User: The target is a DUF2147 domain-containing protein from Alphaproteobacteria, possibly just one domain of it. Where does my 68-residue minibinder sit on it?

Target sequence: MKSCILLFSAMACVLQFTSDAIAGTTEPLDQRIRAAIALEGIAEPGIGDALCEADSRCEIISDHKLGVNVTVDRRGEGPNGGSRLTVICPEDCSFASGRSTANFRSQREFDLFSGVHNQVEILPVLTPRTAIGKIFLIIE

Starting binder: MVVEIYEFEEEEEAPEFVVEVYFKHREVRRNGKNLELEGIKTEERYRYKDGEIKPYFIVRVFRREIPN

Model: The site is a mostly nonpolar patch of strands and adjoining loops, including target Ala36, Ala38, Pro45, Ile47, Phe136 and Ile138, with charged residues such as Arg34, Glu44 and Glu109 around it. The binder covers it with its first helix, the following loop and its third strand. All structures here are modelled, and effects on binding are predicted from them rather than measured.

User: What does the first trial, Phe23Tyr in the binder's helix, do?

Model: It is predicted to impair binding. Binder Phe23 rests against target Arg34, Ile47, Gly48 and Asp49. The added hydroxyl may be hard to accommodate there, but the variant has no reliable pose to confirm that. The starting design remains the current lead.

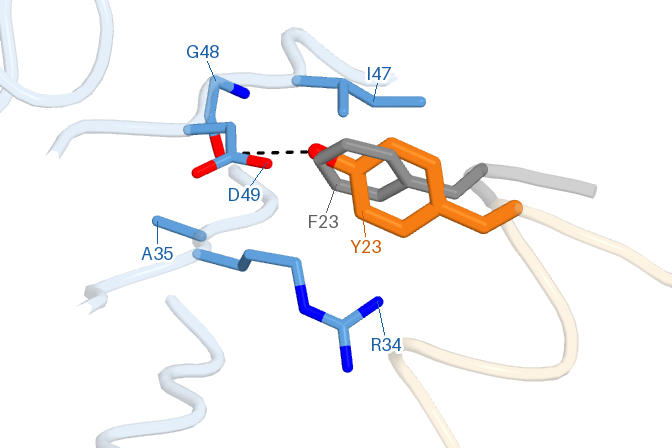
Phe23Tyr, with the old side chain gray, the new one orange, and target Arg34, Ala35, Ile47, Gly48 and Asp49 blue. In every panel, a dashed line is a polar contact in that particular model; some don't hold up in repeat predictions, and the text doesn't count them.

User: And Val18Leu, in the same helix?

Model: Predicted affinity decreases, so valine stays. Binder Val18 touches the ring of target Phe136. Leucine is also nonpolar but reaches farther and may fit less neatly, although this variant's placement is uncertain.

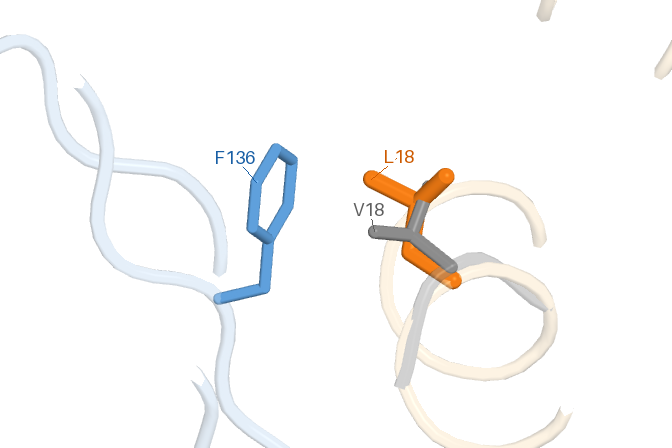
Val18Leu beside target Phe136, with the variant laid onto the earlier pose.

User: What about Glu36Lys, in the third strand?

Model: This is a better predicted binder and becomes the current lead. Binder Glu36 has no stable contact with the target, while lysine just reaches target Glu44. Replacing a negative charge with a positive one near that acidic side chain plausibly explains the gain.

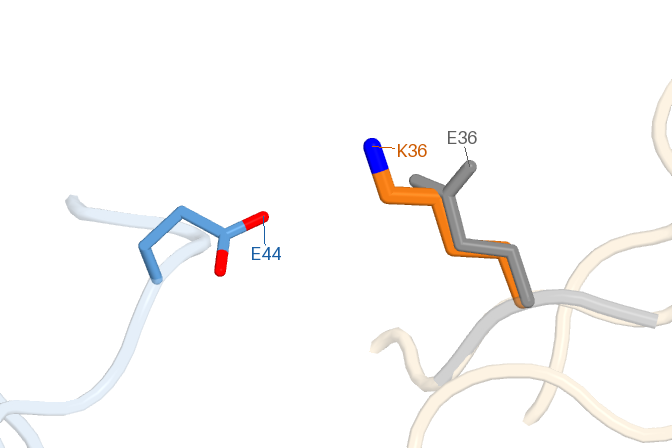
Glu36Lys with target Glu44.

User: How does Glu16Pro fare in the helix?

Model: It is expected to hurt binding badly and is dropped. Binder Glu16 lies against target Ile138, whereas the proline variant cannot be placed with confidence. Proline lacks the backbone hydrogen used in helical hydrogen bonds, so it may disturb the helix as well as that contact.

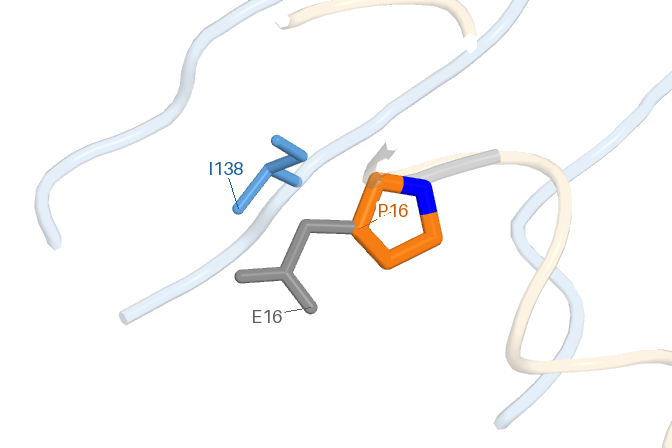
Glu16Pro with target Ile138.

User: What happens with Leu37Val, in the third strand?

Model: Predicted affinity increases, and Val37 joins Lys36 in the current lead. Neither leucine nor valine steadily touches the target, and binder Tyr22 loses its contact with target Phe136, so the contacts do not explain the gain. Valine's preference for strands might support the binder's fold.

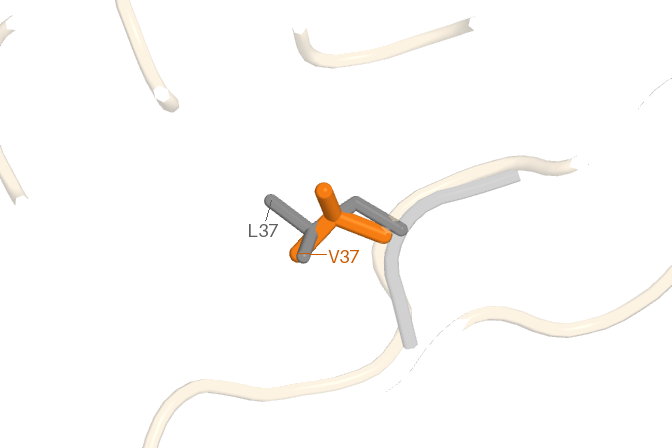
Leu37Val, with no target residue close enough to draw.

User: Back in the helix, what does Phe23Arg do?

Model: The variant is predicted to bind far more weakly, so phenylalanine stays. No dependable pose emerges. The substitution removes the ring that lies on target Ile47 and Gly48 and could put a positive charge beside target Arg34, both plausible costs.

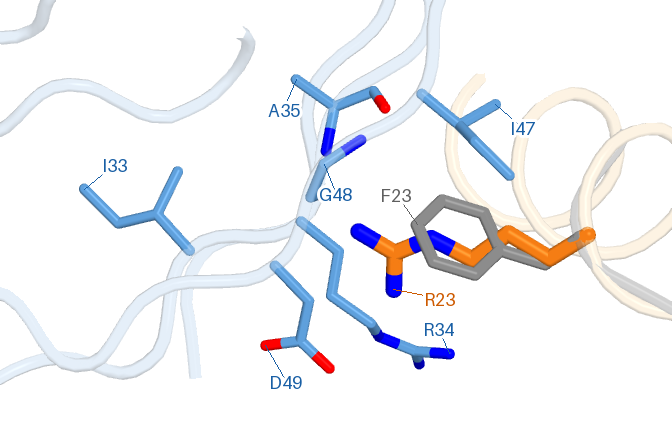
Phe23Arg laid onto the earlier pose, with target Ile33, Arg34, Ala35, Ile47, Gly48 and Asp49.

User: And Lys41Asp, in the third strand?

Model: Predicted affinity decreases sharply, and the current lead stands. Binder Lys41 forms a salt bridge with target Glu40, while aspartate makes no lasting target contact. The shorter, negative side chain gives up that attraction and may add repulsion.

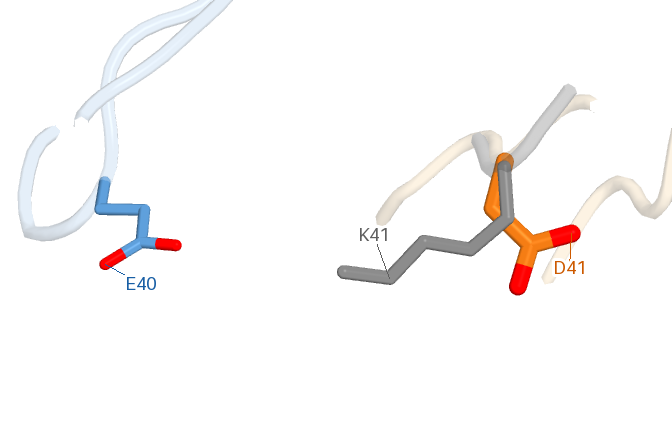
Lys41Asp with target Glu40.

User: How about Phe23Asp in the helix?

Model: It is a much poorer predicted binder and is set aside. Aspartate forms a salt bridge with target Arg34 and still touches Ile47, and binder Val19 gains a contact with target Ala35. However, the ring's contacts with target Gly48 and Asp49 disappear. A new charge pair apparently cannot replace that broad coverage.

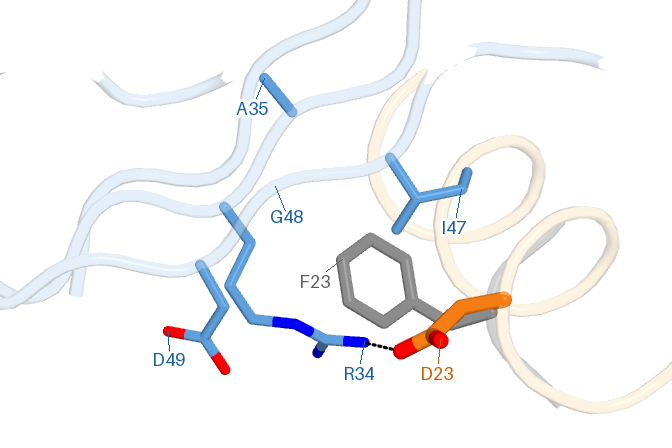
Phe23Asp with target Arg34, Ala35, Ile47, Gly48 and Asp49.

User: What does Phe23Leu give at that position?

Model: It is predicted to impair binding severely, so Phe23 is retained. Without a trustworthy pose, leucine's contacts are unknown. Together with the tyrosine, arginine and aspartate results, this suggests that the surface around target Ile47 favors a flat, nonpolar ring, and that hydrophobicity alone is insufficient.

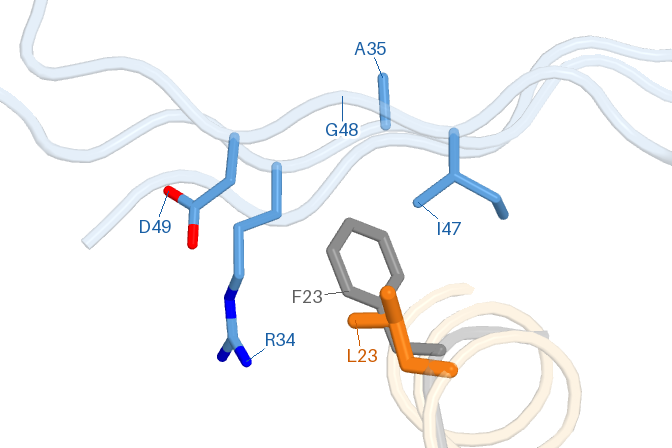
Phe23Leu with target Arg34, Ala35, Ile47, Gly48 and Asp49.

User: And Tyr22Phe, next door in the helix?

Model: Predicted affinity decreases greatly, and tyrosine stays. Binder Tyr22 sits against target Ala36, Ala38 and Pro45, while the variant's pose is unreliable. Only the hydroxyl is removed, and it shows no hydrogen bond to the target, so the contacts leave this large effect unexplained.

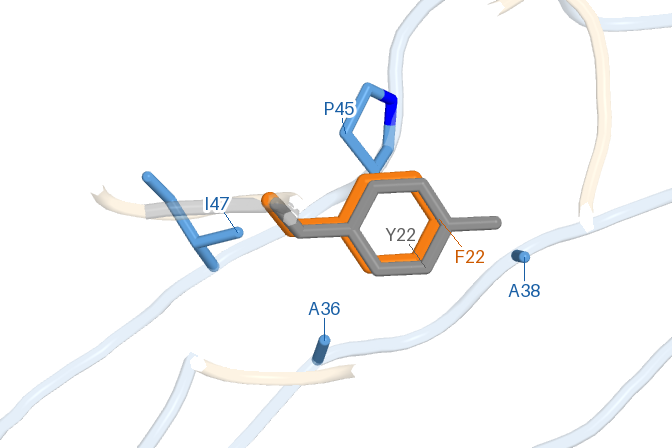
Tyr22Phe with target Ala36, Ala38, Pro45 and Ile47.

User: What does Lys24Asn do, toward the end of the helix?

Model: This variant is predicted to bind much more tightly, and Asn24 enters the current lead. Binder Lys24 holds a positive charge close to target Arg34, whereas neutral asparagine only grazes that residue. With so little new contact, relief of repulsion is the likely reason.

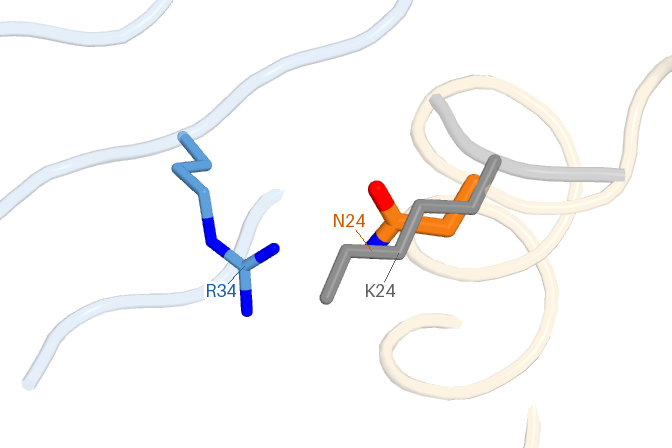
Lys24Asn with target Arg34.

User: How does Thr42Asn fare in the third strand?

Model: It is expected to hurt binding substantially and is not kept. Binder Thr42 hydrogen-bonds to target Glu109 and Lys134 and presses against Glu109 and Phe136. Asparagine keeps only the Glu109 interactions, though binder Glu20 gains a contact with target Ile138. Threonine's compact branch, bearing both a hydroxyl and a methyl, may better suit this partly polar, partly aromatic spot.

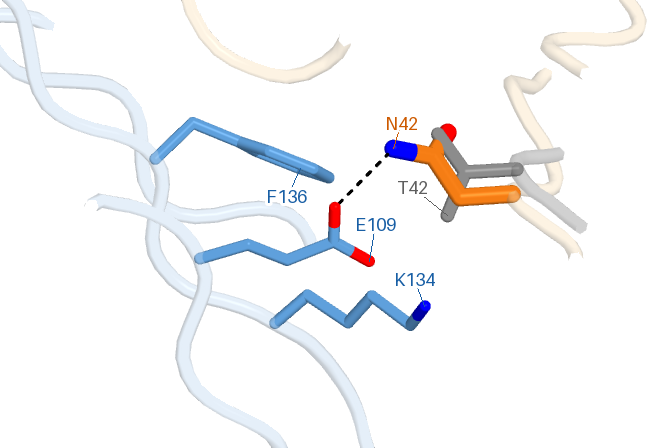
Thr42Asn with target Glu109, Lys134 and Phe136.

User: What about Arg26Leu, in the loop after the helix?

Model: It is a poorer predicted binder, so arginine remains. Leucine preserves the contact with target Pro45 but loses the salt bridge to target Glu44. The bridge between binder Lys41 and target Glu40 also disappears, so the cost need not arise at position 26 itself.

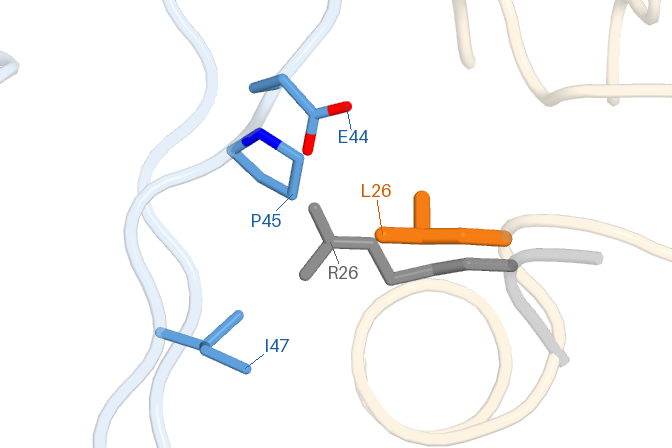
Arg26Leu with target Glu44, Pro45 and Ile47.

User: And Glu12His, early in the helix?

Model: It is predicted to improve binding, and His12 is carried into the current lead. Binder Glu12 has no persistent target contact, while histidine brushes target Arg108. Elsewhere, binder Glu20 picks up target Ile138, and binder Thr42 loses its hydrogen bond to target Lys134. These mixed changes offer no clear cause, but that hydrogen bond appears dispensable.

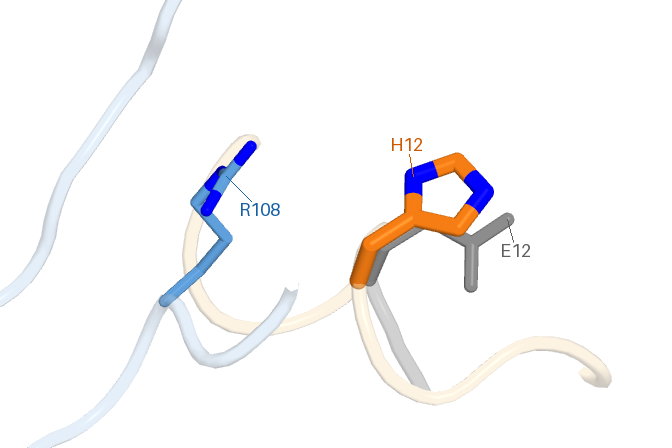
Glu12His with target Arg108.

User: What happens with Glu38Met, in the third strand?

Model: Predicted affinity is essentially unchanged, and the current lead keeps Glu38. Both side chains merely skim target Ala43, which suggests that this position is too peripheral for the exchange to matter.

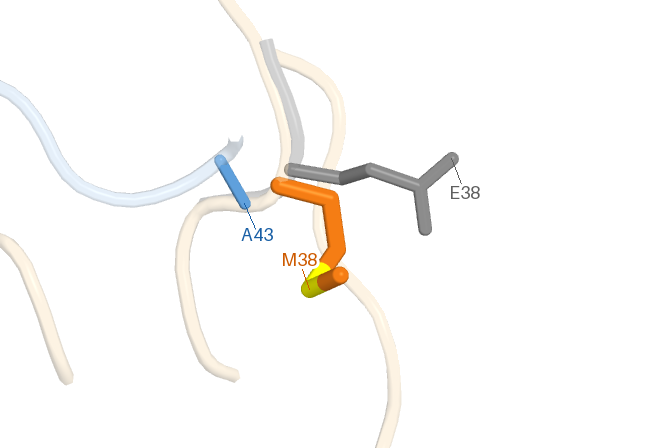
Glu38Met with target Ala43.

User: How about Pro15Arg in the helix?

Model: The variant is predicted to bind much more weakly and is dropped. In the current lead, binder Pro15 nestles against target Arg108, Glu109 and Phe136. A long, positive side chain could crowd that spot and repel Arg108, though the modelled pose is too uncertain to tell.

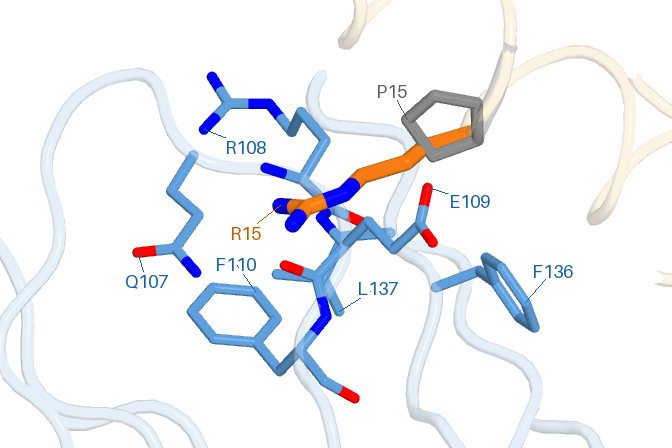
Pro15Arg laid onto the earlier pose, with target residues including Arg108, Glu109 and Phe136.

User: What does Glu16Asp do, one residue along?

Model: It is expected to hurt binding, so glutamate stays. Aspartate still touches target Ile138, but binder Pro15 loses target Glu109 and binder Glu20 loses target Ile138. Since the charge is the same, aspartate's shorter reach or lower helix preference may alter how the helix sits.

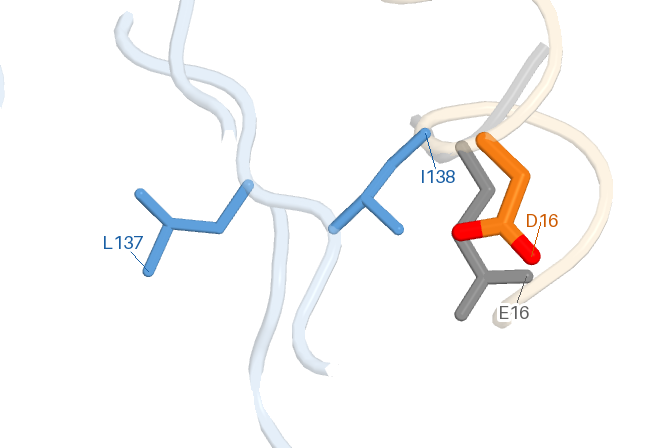
Glu16Asp with target Leu137 and Ile138.

User: And Arg26Ser, in the loop?

Model: Predicted binding is about the same, and Arg26 stays in the current lead. Serine gives up both the salt bridge to target Glu44 and the contact with target Pro45, so neither seems essential. Leucine's penalty may instead reflect its nonpolar bulk or the accompanying loss of binder Lys41's bridge.

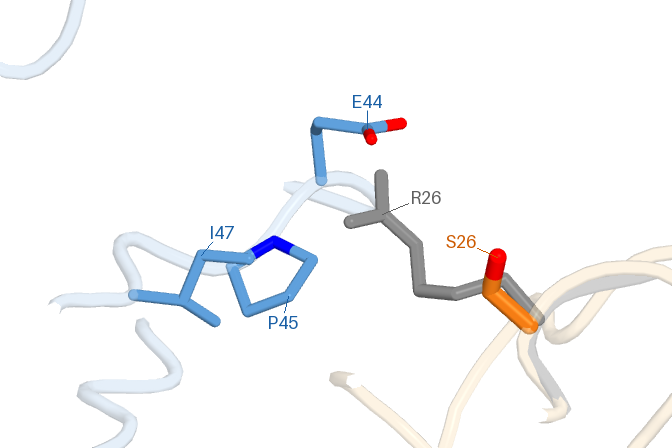
Arg26Ser with target Glu44, Pro45 and Ile47.

User: How does Val19Met fare, in the middle of the helix?

Model: Predicted affinity decreases steeply, and valine is kept. Binder Val19 fits against target Arg34, Phe136, Leu137 and Ile138. Methionine adds target Ala35 and Ala36 but loses Leu137. Meanwhile, binder Pro15 parts from target Arg108 and Glu109, and binder Glu16 from target Ile138. The longer side chain may lever that end of the helix away.

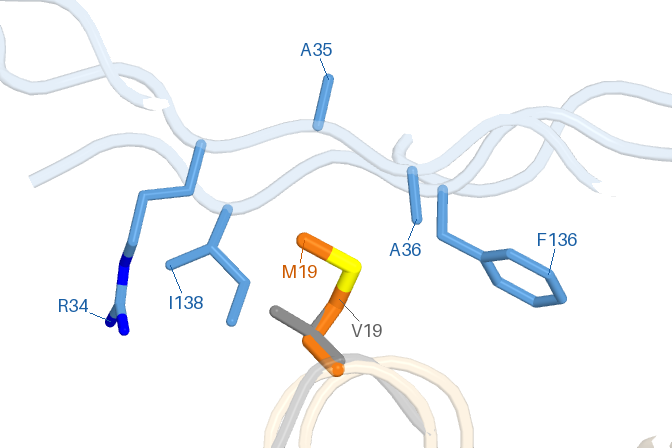
Val19Met with target Arg34, Ala35, Ala36, Phe136 and Ile138, with the old binder laid onto the new pose.

User: Which design ranks best overall?

Model: The one carrying Glu12His/Lys24Asn/Glu36Lys/Leu37Val. It is a far better predicted binder than the start, with a confidently modelled interface in which binder Lys36 forms a salt bridge with target Glu44.

Final binder: MVVEIYEFEEEHEAPEFVVEVYFNHREVRRNGKNLKVEGIKTEERYRYKDGEIKPYFIVRVFRREIPN

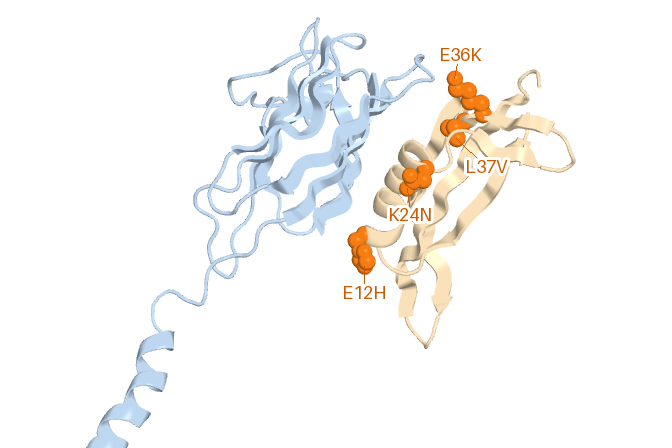
The final complex, with the target pale blue, the binder pale orange and side chains that differ from the start as orange spheres.

User: What does this target want from a binder?

Model: The predictions favor a closely fitted helical face. On the binder, that means compact Pro15, Val18 and Val19 around target Phe136, Tyr22 over target Ala36, Ala38 and Pro45, and Phe23 across target Arg34, Ile47, Gly48 and Asp49. Binder Glu16 is preferred beside target Ile138, and binder Thr42 between target Glu109 and Phe136. Binder Glu20 pairs with target Arg34, though no trial tests it.

Around that face, they favor complementary charge: binder Lys36 and Lys41 near target Glu44 and Glu40, and neutral Asn24 near target Arg34. Binder His12 and Val37 are expected to help for less clear reasons, while position 38 tolerates methionine and position 26 tolerates serine but not leucine.

They argue against enlarging binder positions 15, 18 or 19, altering either aromatic residue even conservatively, placing proline or aspartate at 16 or asparagine at 42, and setting like charges beside target Arg34 or Glu40.